# Substitutions in a nanobody against a HigA family antidote protein

The target was a HigA family addiction module antidote protein from Pseudomonadota.

Target sequence: MVTTAWHQLSATQGTPPGVPPRAPWHPGHFLNRNYLAPMGLSQTNAARLLGVSRRRLHELVRGQRSMTPDTAIRCALVFRSDATFWLALQAAWDNFQAWKLLRSRPGHAPGIR

Starting nanobody, numbered sequentially along the chain: AVQLQASGGGFVQPGGSLRLSCAASGFTSDDIASGWFRQAPGKEREFVSYIFVRVDFTYYADSVKGRFTISRDNSKNTVYLQMNSLRAEDTATYYCAKYYKTPSRSRPGPTIYWGQGTQVTVSS

In silico complex, binder last:
Amino acid sequence: MVTTAWHQLSATQGTPPGVPPRAPWHPGHFLNRNYLAPMGLSQTNAARLLGVSRRRLHELVRGQRSMTPDTAIRCALVFRSDATFWLALQAAWDNFQAWKLLRSRPGHAPGIR
Amino acid sequence: AVQLQASGGGFVQPGGSLRLSCAASGFTSDDIASGWFRQAPGKEREFVSYIFVRVDFTYYADSVKGRFTISRDNSKNTVYLQMNSLRAEDTATYYCAKYYKTPSRSRPGPTIYWGQGTQVTVSS
Repeated sequence: MVTTAWHQLSATQGTPPGVPPRAPWHPGHFLNRNYLAPMGLSQTNAARLLGVSRRRLHELVRGQRSMTPDTAIRCALVFRSDATFWLALQAAWDNFQAWKLLRSRPGHAPGIR
Repeated sequence: AVQLQASGGGFVQPGGSLRLSCAASGFTSDDIASGWFRQAPGKEREFVSYIFVRVDFTYYADSVKGRFTISRDNSKNTVYLQMNSLRAEDTATYYCAKYYKTPSRSRPGPTIYWGQGTQVTVSS
């Protein structure tokens, strides 16, 4: 058995349920744009506030590092946000990137690799 | 509605001291942080200090570090800025800001409330 509905997902299918239809904000970009920048917090001081290294925060804000549960809890404590909210942003980002990769491969059907 | 009343500005000689107060009225259970900003004529508003509610963290601009102290009195819902060793370059209108969690809103980020400014003038 080699034929599945999955192989029929080529260029004629839309974005799967649970995948954002457009590029979502990376949770690090979201953190910077909606909390750090409006509050005038430098990355150095935000790292001290959150109790993480400056490198860890810098990479997060640039979208080069995942929002982990540890970081999500720190943000929730400091900013009174829901830790699940941050993880949902990360999941949306991850789903979008995975879908983008799968559909960008010429002739590749999802589920073969 | 949350309202912020800033006070304590005035004229002072270089080397002198002033204590600014920012009293908040309204619901405050979702506090994130309080801060002080200042704006001199012809300049952009600049950060001075923060104090956070849920963590024991204060933060100061380099230009005021060691001279200014931010504190809060939760029983009075008031934030203070003790300004010591004042200099002419500290002359500005000082504004307090208070950051709240945005409850039941679709918009991201904290809700920011600003107080009216209080003038600080340091002149010999």

Every structure and outcome described here was computed by a prediction model, and none was measured.

## CDR1 and CDR2 beside the target's Arg80

The first design carried I32L in the binder's CDR1, where Ile32 rested against the target's Phe79 and Arg80. It ranked worse than the starting design, which was kept. The variant could not be placed reliably on the target, so its contacts are unknown. Leucine is as large as isoleucine but branches farther from the backbone, which suggests that shape mattered here.

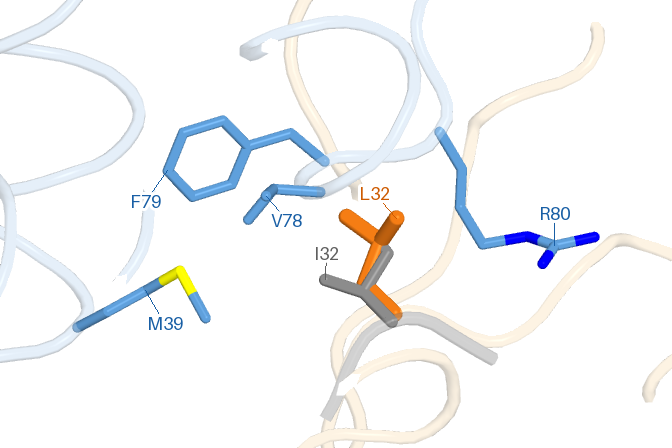
I32L, with the old side chain in gray, the new one in orange and the target's Met39, Val78, Phe79 and Arg80 in blue. The close-ups each come from a single predicted structure, whose polar contacts are dashed; the text counts only contacts that most of the models share.

In CDR2, R54I replaced an arginine that lay against the target's Arg80, positive charge beside positive charge. Predicted binding was essentially unchanged, and the starting design remained the best so far. Ile54 touched the target's Leu77 and Arg80. Removing the like charge brought no clear gain, so the repulsion may have cost little.

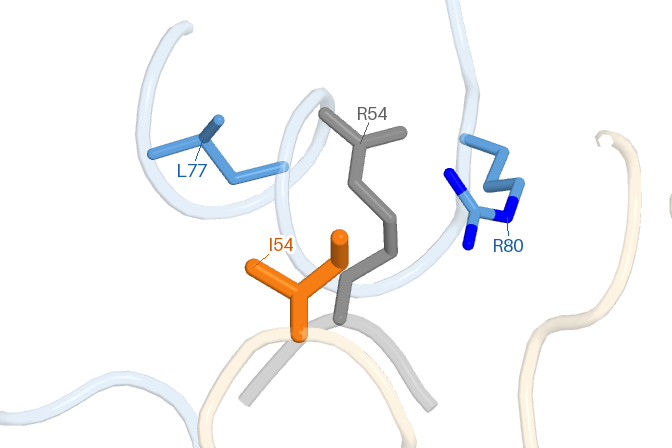
R54I beside the target's Leu77 and Arg80.

## CDR3 near the target's Asn34 and Tyr35

Gly109 of the binder only grazed the target's Asn34 and Tyr35, and G109D gave it a charged side chain. This design was predicted to bind more weakly and was set aside. Asp109 made only glancing contact with those residues and the target's Phe30, although the binder's Pro108 now reached Phe85 of the target. Perhaps the loop needed glycine's flexibility, or the carboxylate lacked a partner.

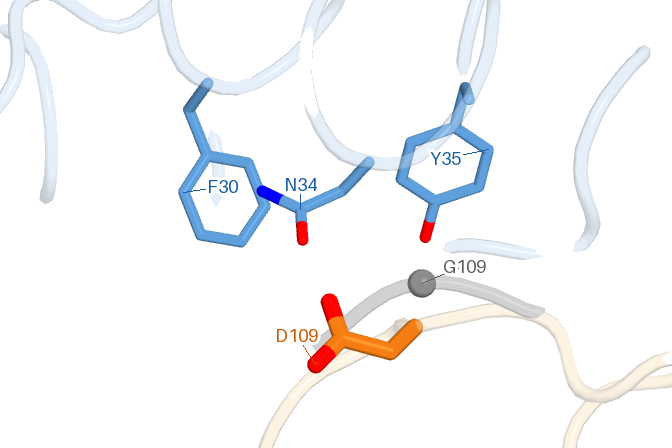
G109D with the target's Phe30, Asn34 and Tyr35.

## Charged residues around the target's Arg80

The substitution D31E lengthened a CDR1 residue whose backbone formed a hydrogen bond to the target's Arg80. Predicted binding improved, making this the best design so far. Glu31 kept the same backbone bond, so the contacts do not explain the gain. The longer side chain may have placed its negative charge more favorably.

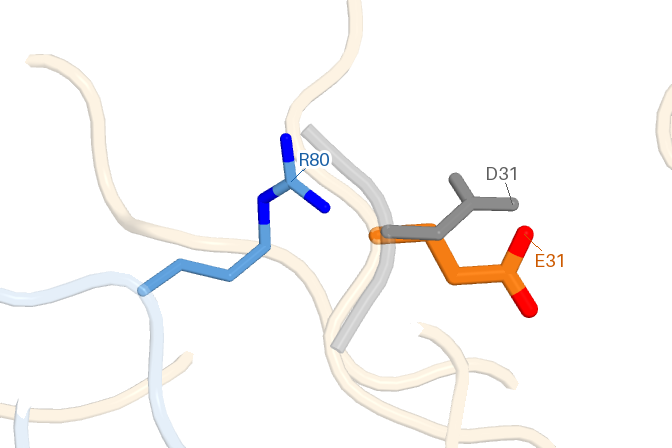
D31E next to the target's Arg80.

With Glu31 in place, R54D reversed the charge of the binder's Arg54, which now touched the target's Leu77 as well as Arg80. The design ranked worse, and arginine stayed. Asp54 formed a salt bridge with Arg80 but did not reach Leu77, and the binder's Lys101 lost its contact with Arg80. Arginine and isoleucine both offer a nonpolar stretch that aspartate lacks. The salt bridge may not have repaid that loss and the cost of pulling a carboxylate away from water.

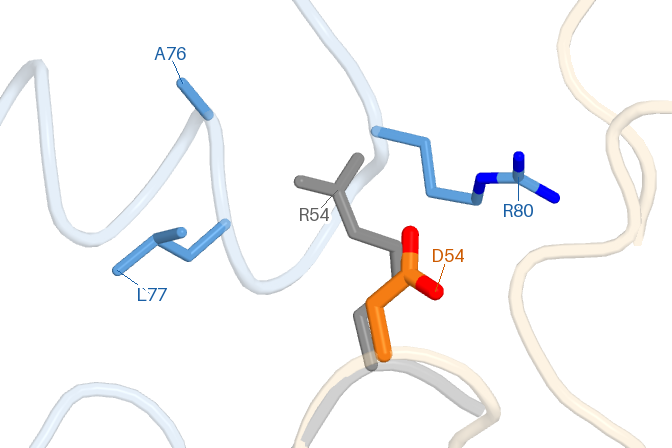
R54D among the target's Ala76, Leu77 and Arg80.

Next, K101Q removed the charge from a CDR3 lysine that leaned on the target's Arg80. It ranked about level with the best design so far and was not carried forward. Gln101 still touched Arg80 and added hydrogen bonds to the target's Tyr35 and the backbone of its Phe79. Such bonds replace ones made with water, which may be why they yielded so little.

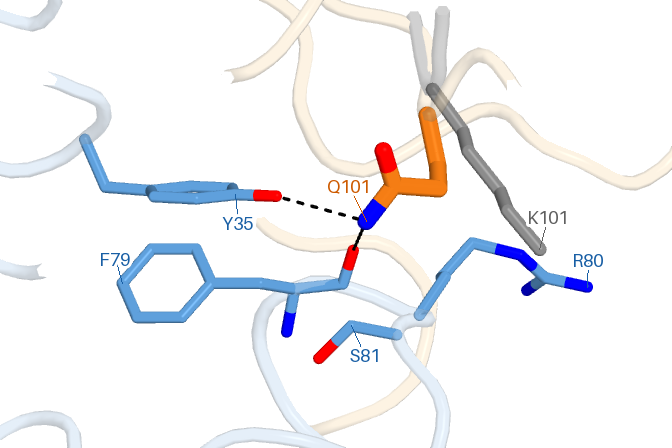
K101Q with the target's Tyr35, Phe79, Arg80 and Ser81.

## Along the CDR3 and CDR1 loops

The binder's Pro110 sat against the target's Tyr35 and Met39, and P110A exchanged its ring for a methyl group. The substitution was expected neither to help nor to hurt, so proline was retained. Ala110 kept the Met39 contact and formed a backbone-to-backbone hydrogen bond with the target's Asn34. Nearby in the binder, the Gly109 backbone bonded to Tyr35, while Pro108 traded Asn34 for the target's Phe85. The loop seems to have found a comparable fit.

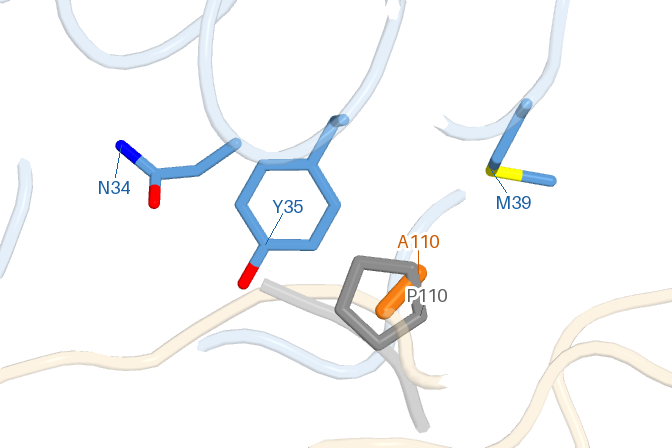
P110A alongside the target's Asn34, Tyr35 and Met39.

Back in CDR1, D30G removed the side chain of an aspartate that only brushed the target's Arg80. This design was predicted to bind more tightly, and D30G/D31E became the best design so far. Gly30 was just as marginal to the interface, leaving the contacts with no explanation to offer. One possibility is that a more flexible backbone let its neighbors Glu31 and Ile32 settle better.

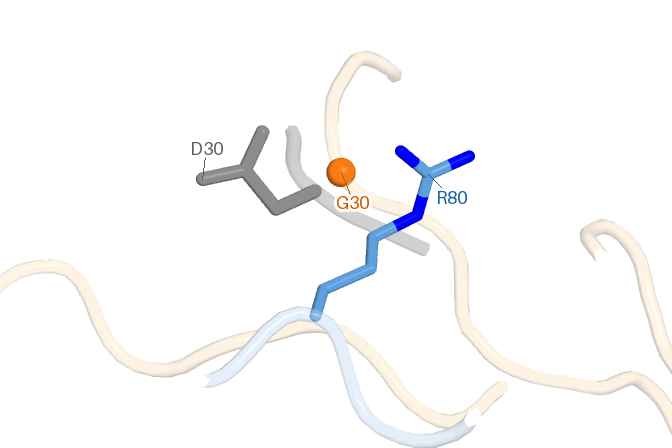
D30G near the target's Arg80.

The following design introduced S106D at a CDR3 serine that had no consistent contact with the target. Predicted binding stayed about the same, and serine was kept. Asp106 found no lasting partner either, so the added charge probably faced solvent.

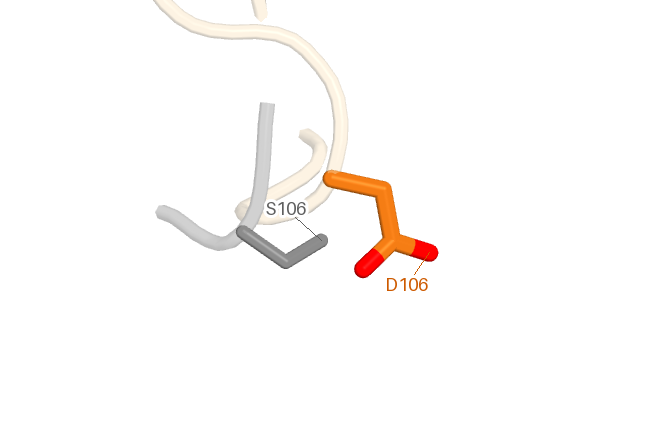
S106D, with no target residue near enough to be drawn.

## The surface around the target's Met39 and Leu49

In Y99R, arginine replaced a CDR3 tyrosine that lay against the target's Met39. Predicted binding was reduced, and the substitution was dropped. Arg99 still touched Met39 and formed a hydrogen bond to the backbone of the target's Pro38. However, the binder's Tyr50 and Phe52 both lost the target's Leu41, and the binder's Pro110 lost Met39. Aromatic rings pair well with methionine, and this one may also have supported the surrounding packing.

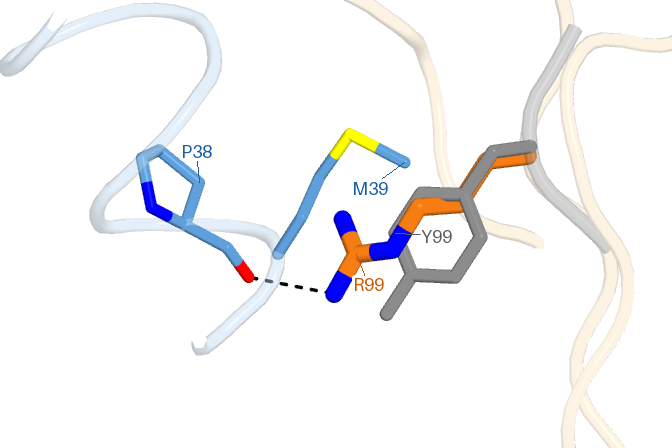
Y99R beside the target's Pro38 and Met39.

Phe52 in CDR2 was nestled among the target's Met39, Leu41, Leu49 and Val78 when F52R was tried. The design ranked far worse than the best so far, and phenylalanine stayed. No dependable arrangement of the complex emerged. The likely reason is that these nonpolar target residues suited a flat hydrophobic ring and offered nothing to compensate a buried charge.

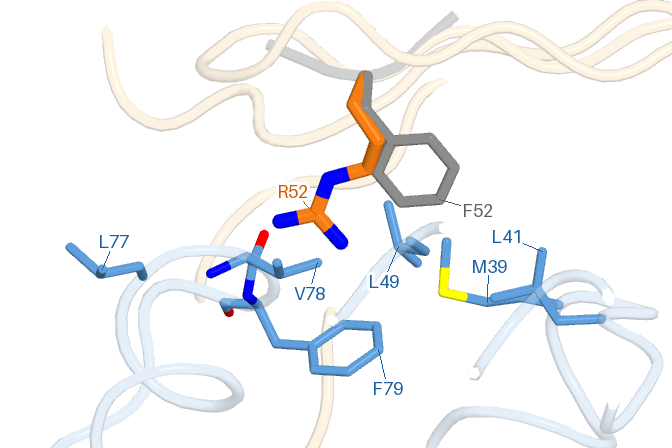
F52R laid onto the earlier design's pose, with the target's Met39, Leu41, Leu49, Leu77, Val78 and Phe79.

The substitution F57H changed another CDR2 ring, one that covered the target's Arg48 and Leu49. It was expected to hurt binding and was not kept. His57 held on to Leu49 but lost Arg48. The binder's Tyr59 also rearranged, touching Leu49 and exchanging its hydrogen bond to the target's Asn45 for bonds to the backbones of Asn45 and Leu49. Histidine, smaller and more polar, probably covered this surface less well.

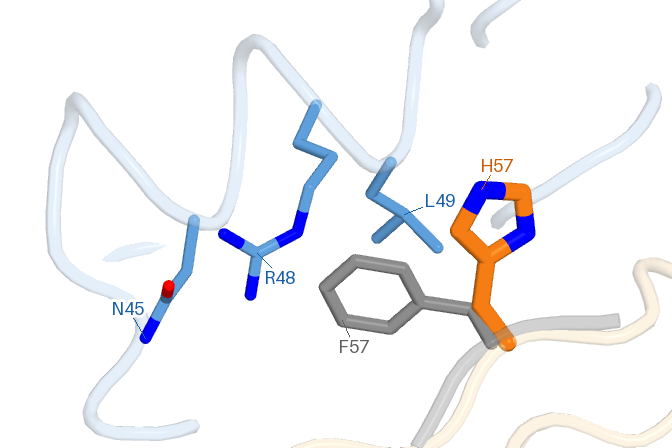
F57H with the target's Asn45, Arg48 and Leu49.

Then Y59F removed the hydroxyl from the binder's Tyr59, which both touched the target's Asn45 and formed a hydrogen bond with it. The ranking hardly moved, so tyrosine remained. Phe59 lost the bond but lay against Asn45 and the target's Leu49. Either the hydroxyl contributed little in this setting, or the added packing made up for it.

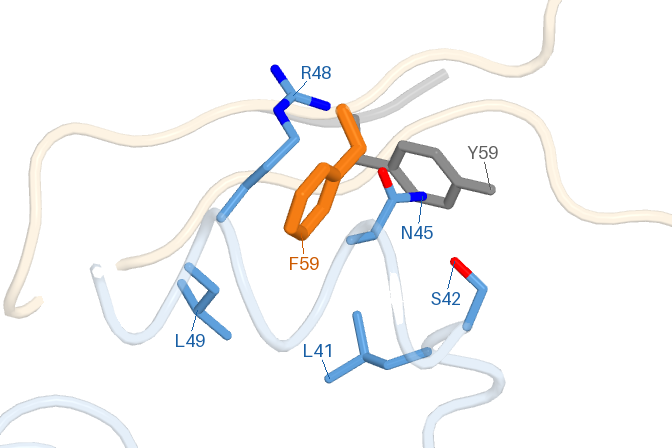
Y59F among the target's Leu41, Ser42, Asn45, Arg48 and Leu49.

Val55 in CDR2 met the target's Val78, and V55L enlarged it by one carbon. This design was predicted to bind worse and was discarded. Leu55 touched the same residue, so the contacts do not account for the drop. As at position 32, a side chain branched close to the backbone may have fitted the loop better.

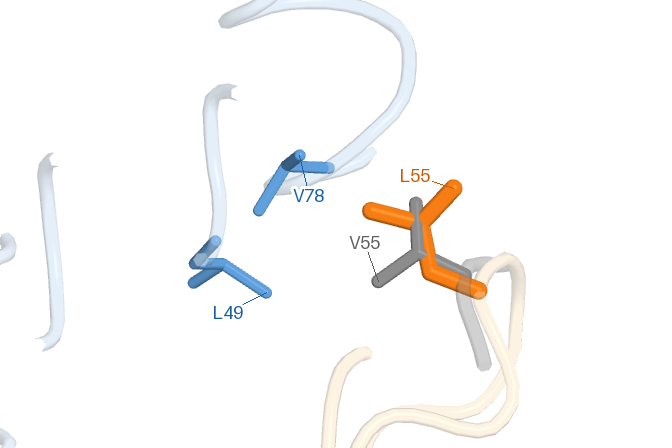
V55L near the target's Leu49 and Val78.

## CDR1 at the target's Arg80

With Gly30 now present, E31D restored the original residue at binder position 31, where the glutamate's backbone bonded to the target's Arg80. Predicted binding was reduced, and Glu31 was retained. Asp31 made the same bond, again leaving the difference unexplained. The preference for glutamate nevertheless held whether position 30 was aspartate or glycine.

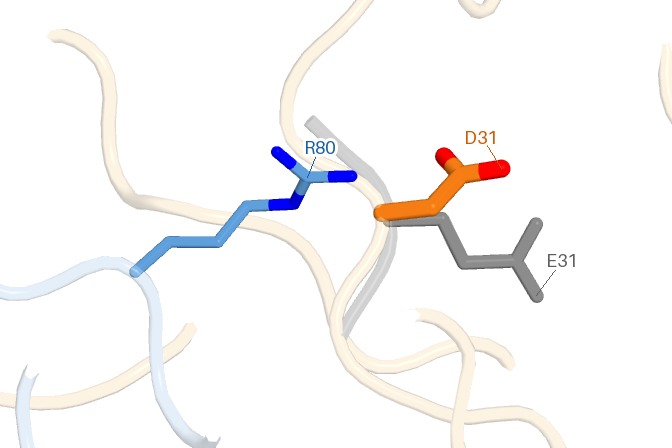
E31D beside the target's Arg80.

## The base of CDR2

The substitution Y50S shrank a binder tyrosine that touched the target's Met39 and Leu41 and formed a hydrogen bond to the Met39 backbone. The design was predicted to bind better and became the best so far. Ser50 scarcely reached Met39, but the binder's framework residue Phe47 now lay against Met39 and the target's Gly40. The binder's Tyr59 took over the bond to the Met39 backbone, giving up its bond to the target's Asn45, while Pro110 in CDR3 lost Met39. The bulky tyrosine may have kept its neighbors from a better fit.

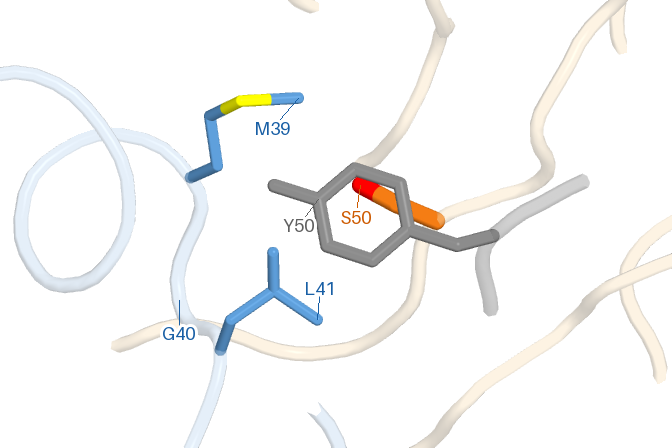
Y50S with the target's Met39, Gly40 and Leu41.

## The whole interface

The best design overall carried D30G/D31E/Y50S. It ranked far better than the start, and its interface was predicted with confidence.

Final sequence: AVQLQASGGGFVQPGGSLRLSCAASGFTSGEIASGWFRQAPGKEREFVSSIFVRVDFTYYADSVKGRFTISRDNSKNTVYLQMNSLRAEDTATYYCAKYYKTPSRSRPGPTIYWGQGTQVTVSS

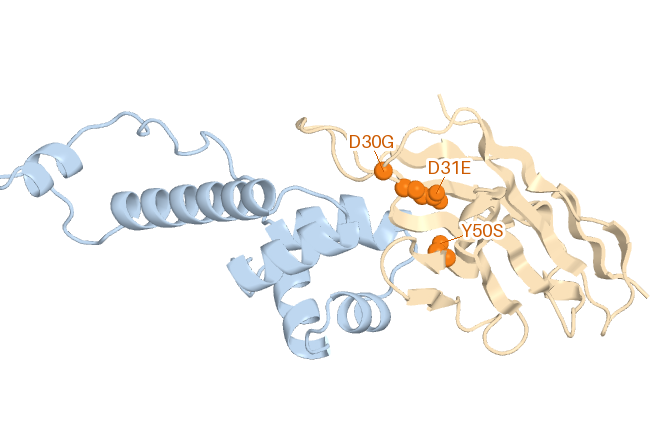
The final complex, with the target in pale blue, the binder in pale orange and the side chains changed by D30G/D31E/Y50S as orange spheres.

The predictions favor a binder that covers the target's nonpolar surface around Met39 and Leu49 with aromatic side chains. Phe52 appeared most important, supported by Phe57 and Tyr99, while position 59 accepted either tyrosine or phenylalanine. A small serine was preferred at 50, apparently making room for Phe47 and Tyr59 to approach the target's Met39.

Near the target's Phe79 and Arg80, the predictions favor glycine at binder position 30, glutamate at 31 and isoleucine at 32. Charge matching was a poor guide here: neutral residues at 54 and 101 made little difference, and aspartate at 54 ranked worse despite its salt bridge. In CDR3, aspartate at 106 and alanine at 110 were tolerated.

The predictions argue against arginine at binder positions 52 or 99, histidine at 57, leucine at 32 or 55, and aspartate at 54 or 109. On this target, they favor preserving a close nonpolar fit over simply adding hydrogen bonds or opposite charges.